How does a protein grip a surface where acidic side chains sit right beside greasy ones? Charged groups like to stay in water unless offered a partner, while hydrocarbon prefers to be covered. That mix runs across the helices and C-terminal tail of our target, 4a-hydroxytetrahydrobiopterin dehydratase from the Parcubacteria group. The binder is a 117-residue nanobody. All structures and binding effects here are model predictions, so experiments might show something different.

Target sequence: MSLLNQDEIKNKLKDLPGWQQDEQFLRKEFVFPTFTDAMVFVNEVAQLAEDMNHHPDIEIHHNTVKLSTTTYDLMGVTDKDIEIVKKAQDIEKSIFGDLGRG

Starting nanobody: DVQLVESGGGVVQPGGSLRLSCVASGYSLSRFDVGWYRQAPGKEREKVAHIVSSGYTRYADSAKGRFTISRDESKNTVYLQMNSLRPEDTAAYYCRAYHFALEVDYWGQGTLVTVSS

Folding the sequences together gives this model.
């Protein structure tokens, strides 16, 4: 597990809309219709984090959730952070995306 | 690994009810997101309902108010209670279990529901 350089990060984020690099963190804000929906998302991300043994910072402001991920031991972005980003986006799409085109 | 077996399909009159079961073996469904899908002849497969590991449920517009998805952890089973059935509900119904961290995707073989007079 090693730090990704800026070109690698840019390439890995090209298909992941709304994710931005802020120093050593990858961050995205998620907005939900209700507080209950936000908490459903948070709980699914928490389960993902436990299963991966890699934990983002999670901020909850009513119906808005901000995820921030980094590899603290290396003070930067690794493939583990990209994995969290990708799977969190998959969770949002799967749970709150359009039904019927599944 | 995980094996999903659907049951409870059959022939029923319009307005009737059926309860589909999806029983898992080999692994606990407690950490899986589970959905029911259906496919009528000549149509695309569509998600009807799902239940996430935390218990949150969602339904397609066509199913709201008539169908209920639920989980019985002690039996490792997910149910779809279908009430007020209509001919348009005629389809093969499939159970799907997905685990986001492991990225594993399991499907059952399906159970046939026919709603006709």
């Amino acid at each position: 597990m090693s730090l990704l350089n800026q070109d690698e990060i840019k390439n890995k984020l090209k298909d992941l809309p709304g994710w931005q690099q802020d120093e050593q963190f990858l961050r995205k804000e998620f907005v939900f219709p209700t507080f209950t929906d936000a908490m459903v998302f948070v709980n699914e991300v928490a389960q993902l984090a436990e299963d991966m043994n890699h934990h983002p910072d999670i901020e909850i402001h009513h119906n808005t959730v901000k995820l921030s991920t980094t590899t603290y031991d290396l003070m930067g972005v690794t493939d583990k952070d990209i994995e969290i980003v990708k799977k969190a986006q998959d969770i949002e799409k799967s749970i709150f995306g359009d039904l019927g085109r599944g | 690994d995980v094996q999903l077996v659907e049951s409870g399909g059959g022939v029923v009159q319009p307005g009737g009810s059926l309860r589909l079961s999806c029983v898992a073996s080999g692994y606990s469904l407690s950490r899986f997101d589970v959905g029911w899908y259906r496919q009528a002849p000549g149509k695309e497969r569509e998600k009807v309902a799902h239940i996430v590991s935390s218990g949150y449920t969602r339904y397609a517009d066509s199913a709201k108010g008539r169908f209920t998805i639920s989980r019985d952890e002690s039996k490792n089973t997910v149910y779809l209670q279908m009430n007020s059935l209509r001919p348009e509900d005629t389809a093969a119904y499939y159970c799907r279990a997905y685990h986001f961290a492991l990225e594993v995707d399991y499907w059952g073989q399906g159970t046939l529901v026919t709603v006709s007079s």

Each round mutates the parent sequence, meaning the best design so far. The first mutation is S54→D in the binder's CDR2 loop, where serine makes a backbone hydrogen bond with target E44. Swap in aspartate and the nanobody ends up a far weaker predicted binder, so serine stays. The variant has no reliable pose to inspect, but repulsion between neighboring carboxylates is a plausible cause.

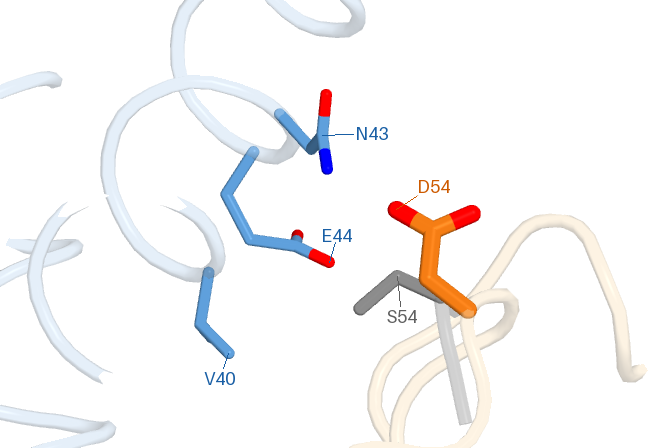
S54→D overlaid on the parent's pose near target V40, N43 and E44, with the old side chain gray, the new one orange and target residues blue. Only one of the repeated predictions is pictured each time, with dashes for its possible hydrogen bonds; the discussion ignores those that don't recur across predictions.

Next door, S53→P replaces a serine that hydrogen-bonds to target E44 and Q47. The predicted affinity exceeds that of the parent sequence, and proline is carried forward. It rests against E44, while binder H50 trades packing on target I95 for a hydrogen bond to the backbone of target S94. Proline may help by stiffening the loop in this setting.

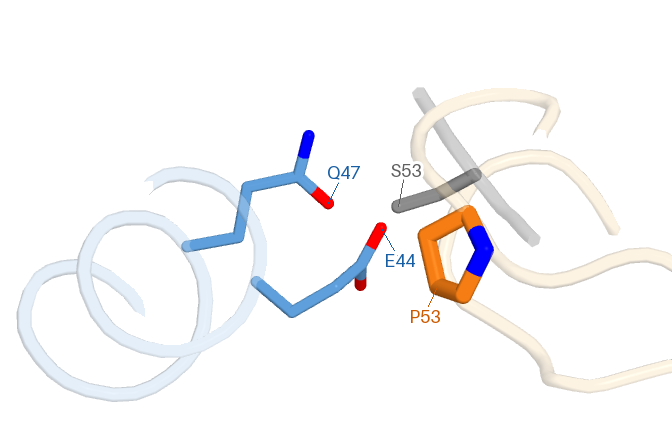
S53→P beside target E44 and Q47.

In CDR3, Y98 only grazes target D90. The mutation modeled here is Y98→K, and it appears to enhance binding, so it joins the parent sequence. Lysine forms a salt bridge with D90, the likeliest source of the gain. Hydrogen bonds shift elsewhere too, with binder K47 replacing H50 at the backbone of target S94.

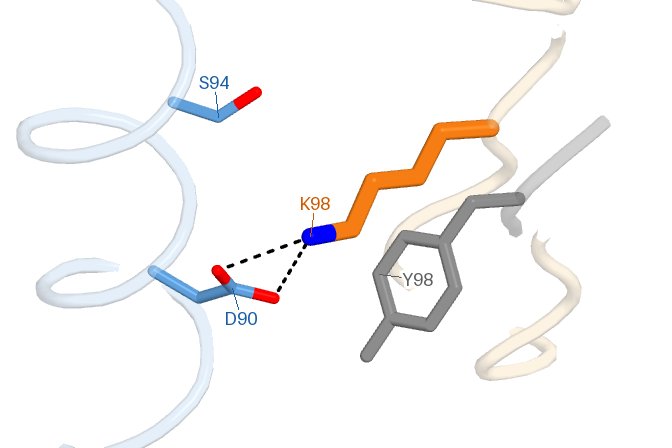
Y98→K beside target D90 and S94.

D33→L removes a CDR1 carboxylate that sits near another, target E44. The variant's computed affinity is higher than the parent's, and leucine is kept. It lies against target S94, while binder Y37 reaches target G102 and binder H50 bonds to the backbone of target I95. Relief of charge repulsion and added packing probably both contribute.

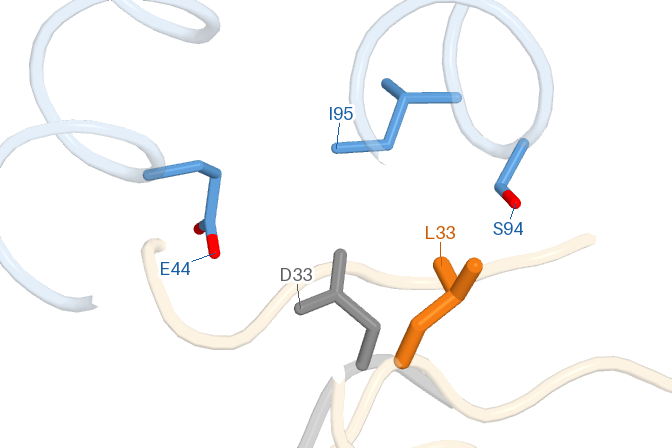
D33→L among target E44, S94 and I95.

R31→L/P53→L changes both a CDR1 arginine paired with target D51 and the proline resting on target E44. Predicted affinity comes out even, and the parent sequence stands. L31 finds no lasting contact, while L53 packs against target E44 and Q47 and makes a backbone hydrogen bond with E44. A loss and a gain may cancel, though the pair cannot be separated here.

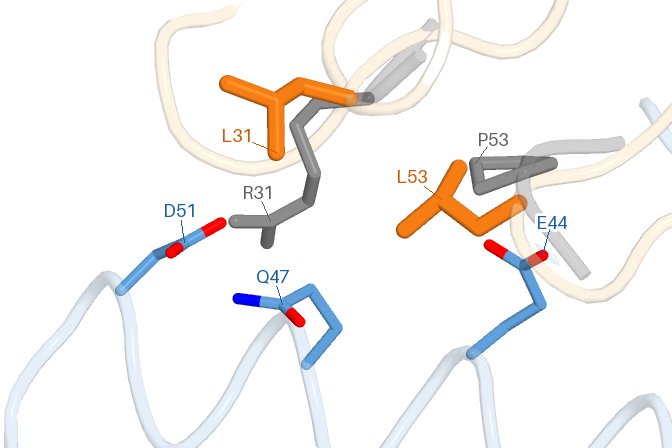
R31→L/P53→L with target E44, Q47 and D51.

V52→T puts a hydroxyl on a CDR2 side chain that touches target I95. The binder's modeled hold is unchanged, so valine remains. Threonine keeps the I95 contact and hydrogen-bonds to target E44, while binder Y37 loses target G102. The new bond may only repay the cost of taking polar groups out of water.

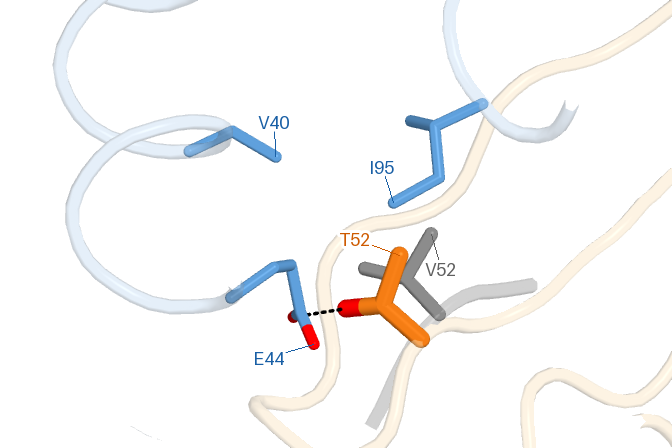
V52→T near target V40, E44 and I95.

V52→Y/R58→S alters that same valine along with a CDR2 arginine, which bonds to the target backbone at I95, F96 and G97 and lies against F96 and L99. With both swapped in, predicted binding ends up far weaker, and the pair is dropped. The nanobody docks differently, with Y52 at target Q47, L48 and D51, and S58 also at D51. Tyrosine's bulk, the missing arginine or both could be responsible.

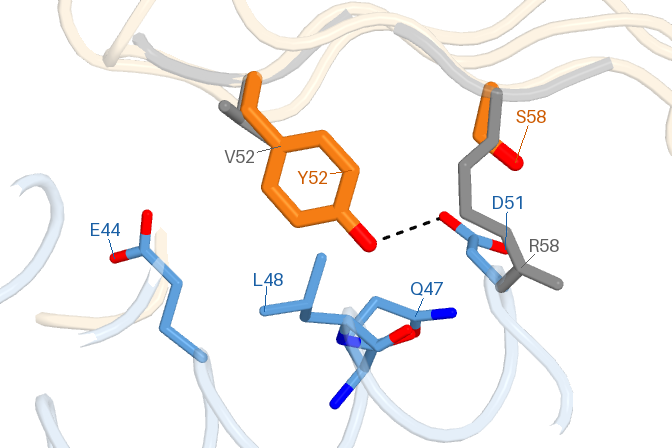
V52→Y/R58→S with the old binder overlaid on the new pose, near target E44, Q47, L48 and D51.

E103→S shortens a CDR3 glutamate that leans on target K87. The expected affinity about equals that of the parent sequence, which is retained. Serine hardly reaches K87, suggesting that this contact is worth little.

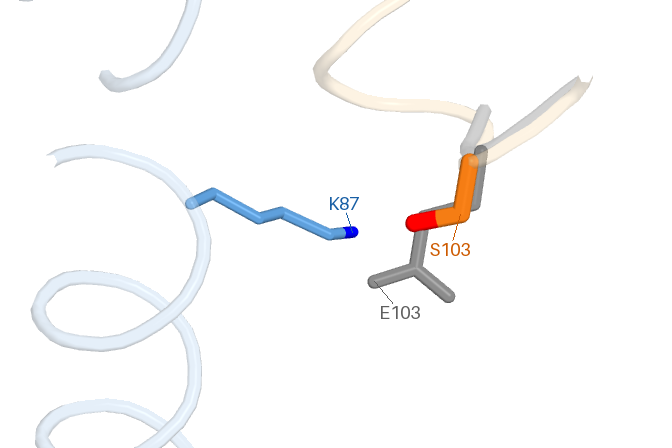
E103→S beside target K87.

R58→T changes only the arginine that runs along the target backbone from I95 to G97. In the model it appears to impair binding severely, and arginine stays. Threonine merely brushes target I95 and L99, and binder K47 and H50 also lose their bonds to the target backbone. New contacts from binder V52 and S54 to target E44 apparently cannot make up for arginine's reach and hydrogen-bond donors.

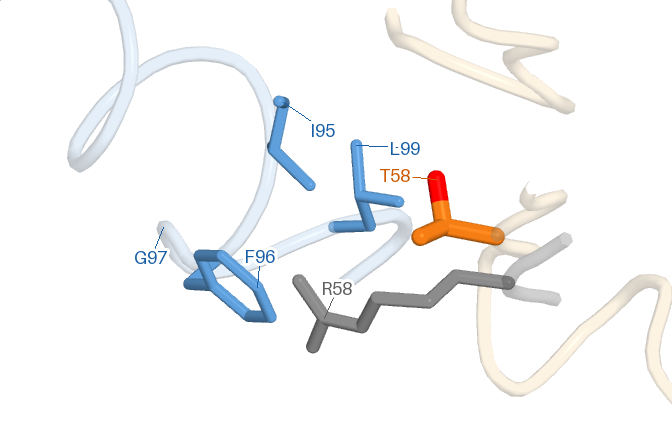
R58→T with target I95, F96, G97 and L99.

V52→T/P53→S replaces the valine on target I95 and returns the proline on target E44 to serine. Predicted affinity is higher, and this becomes the parent sequence. T52 still meets I95 and S53 scarcely touches E44, so the contacts do not explain the gain. Since threonine alone was neutral and proline earlier beat serine, the effect of each residue seems to depend on its surroundings.

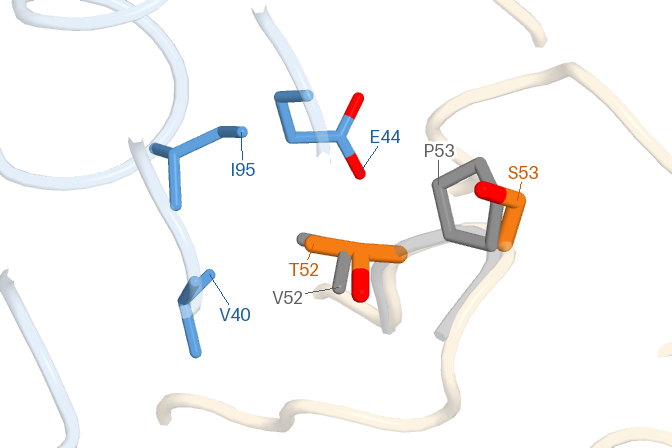
V52→T/P53→S near target V40, E44 and I95.

K98→H exchanges the lysine that forms a salt bridge with target D90 and a hydrogen bond with target S94. Computed affinity comes out level, and lysine is kept. Histidine hydrogen-bonds to D90, which suggests that a polar partner for this acid can serve without a full salt bridge.

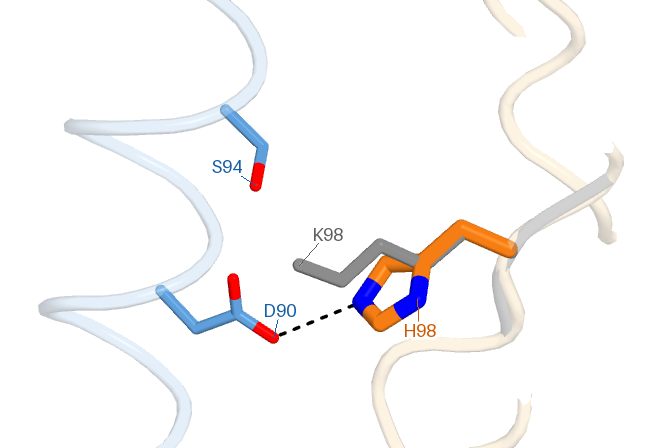
K98→H beside target D90 and S94.

R58→T now comes up in the updated parent sequence, where arginine still bonds to the target backbone and covers target F96 and L99. The binder's predicted hold is weaker, and the mutation is discarded. Threonine retains only the L99 contact, again pointing to the value of those backbone bonds.

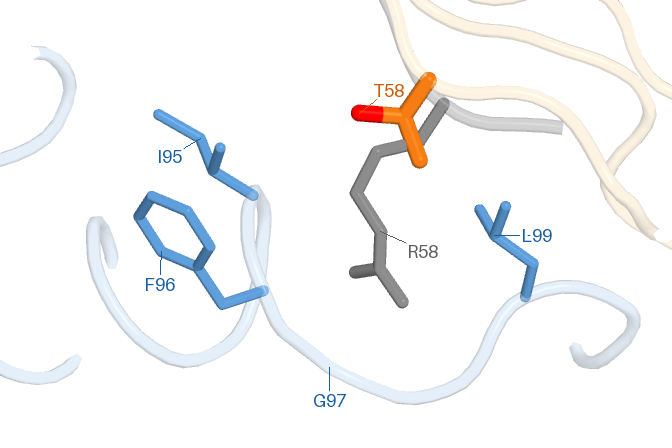
R58→T alongside target I95, F96, G97 and L99.

S53→T adds a methyl group to a serine in faint contact with target E44. The variant ends up binding much like its parent in the model, so serine stays. Threonine hydrogen-bonds to target E44 and Q47, but binder H50 loses its bond to the backbone of target I95, perhaps offsetting the gain.

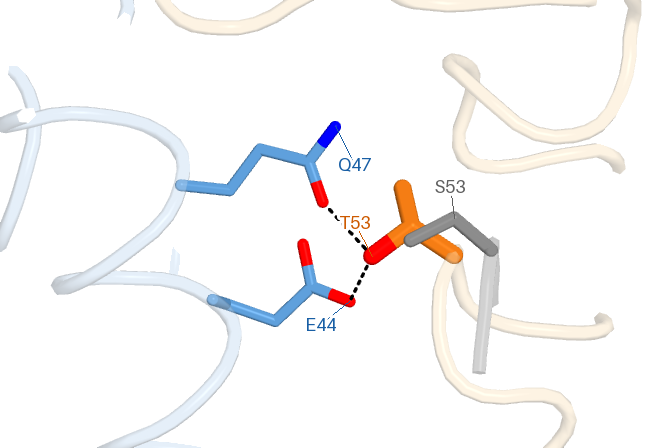
S53→T beside target E44 and Q47.

F100→K replaces a CDR3 ring nestled against target D90, I91, S94 and I95. Predicted affinity trails far behind that of the parent sequence, which stands. Lysine touches only I91, and a new salt bridge between binder E103 and target K87 does not rescue it. A flexible, charged chain is probably poor cover for this largely nonpolar patch.

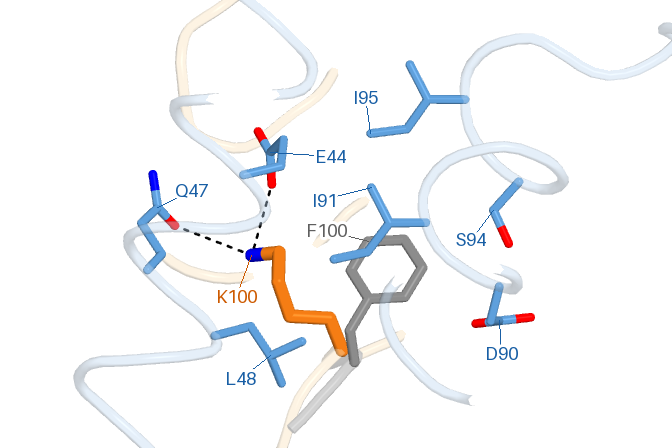
F100→K with nearby target residues including D90, I91, S94 and I95.

F100→L puts a smaller hydrophobic side chain in place of the same ring. It appears to impair modeled binding sharply, so phenylalanine remains. Leucine reaches target I91 and I95 but loses D90 and S94. Being greasy is apparently not enough, and the ring's breadth likely matters.

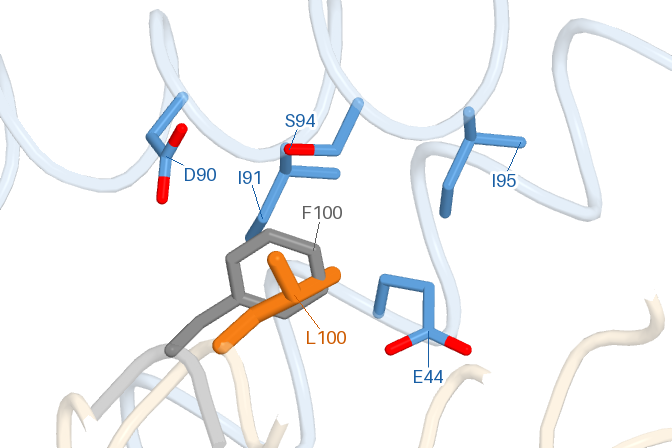
F100→L with target E44, D90, I91, S94 and I95.

L33→K brings a positive charge to where leucine lies against target S94 and I95. The variant's predicted affinity is far lower, and leucine stays. Lysine bonds to the S94 backbone, but the packing disappears, as does binder K98's hydrogen bond to S94. With both aspartate and lysine behind leucine, this position seems to prefer a nonpolar residue.

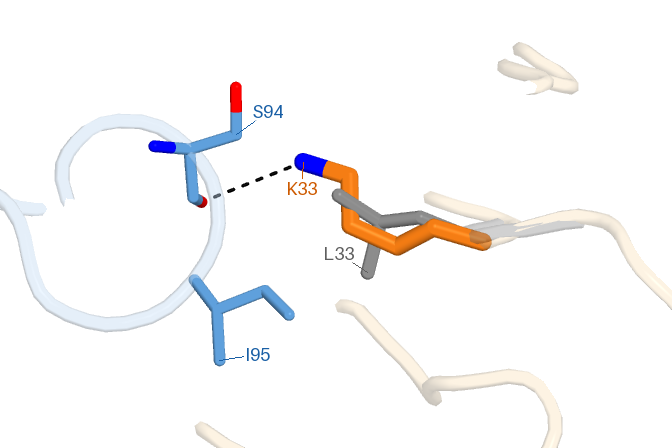
L33→K beside target S94 and I95.

The best design overall carries D33→L/V52→T/Y98→K. It is predicted to bind far better than the starting nanobody, with a confidently modeled interface.

Final nanobody: DVQLVESGGGVVQPGGSLRLSCVASGYSLSRFLVGWYRQAPGKEREKVAHITSSGYTRYADSAKGRFTISRDESKNTVYLQMNSLRPEDTAAYYCRAKHFALEVDYWGQGTLVTVSS

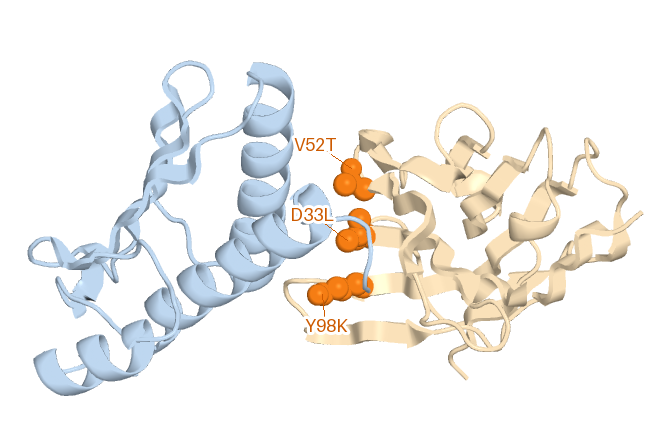
The final complex, with the target pale blue, the binder pale orange and side chains that differ from the start as orange spheres.

The predictions favor a binder that covers the target's helix from D90 to F96 and hydrogen-bonds to the backbone where that helix ends. On the nanobody, that means a broad aromatic ring at 100, a nonpolar side chain at 33, and arginine's long reach at 58, with K47 and H50 bonding to the backbone nearby. Position 98 does best with a partner for target D90, either lysine or histidine.

Binder positions 52 and 53 accept several modestly sized residues and are best judged together, with threonine and serine the pair retained, while 103 tolerates shortening. The changes to avoid, by these predictions, are an acid at 54 beside target E44, either charge at 33, a short side chain at 58 and loss of the ring at 100. Extra hydrogen bonds to target E44 bring no clear gain by themselves.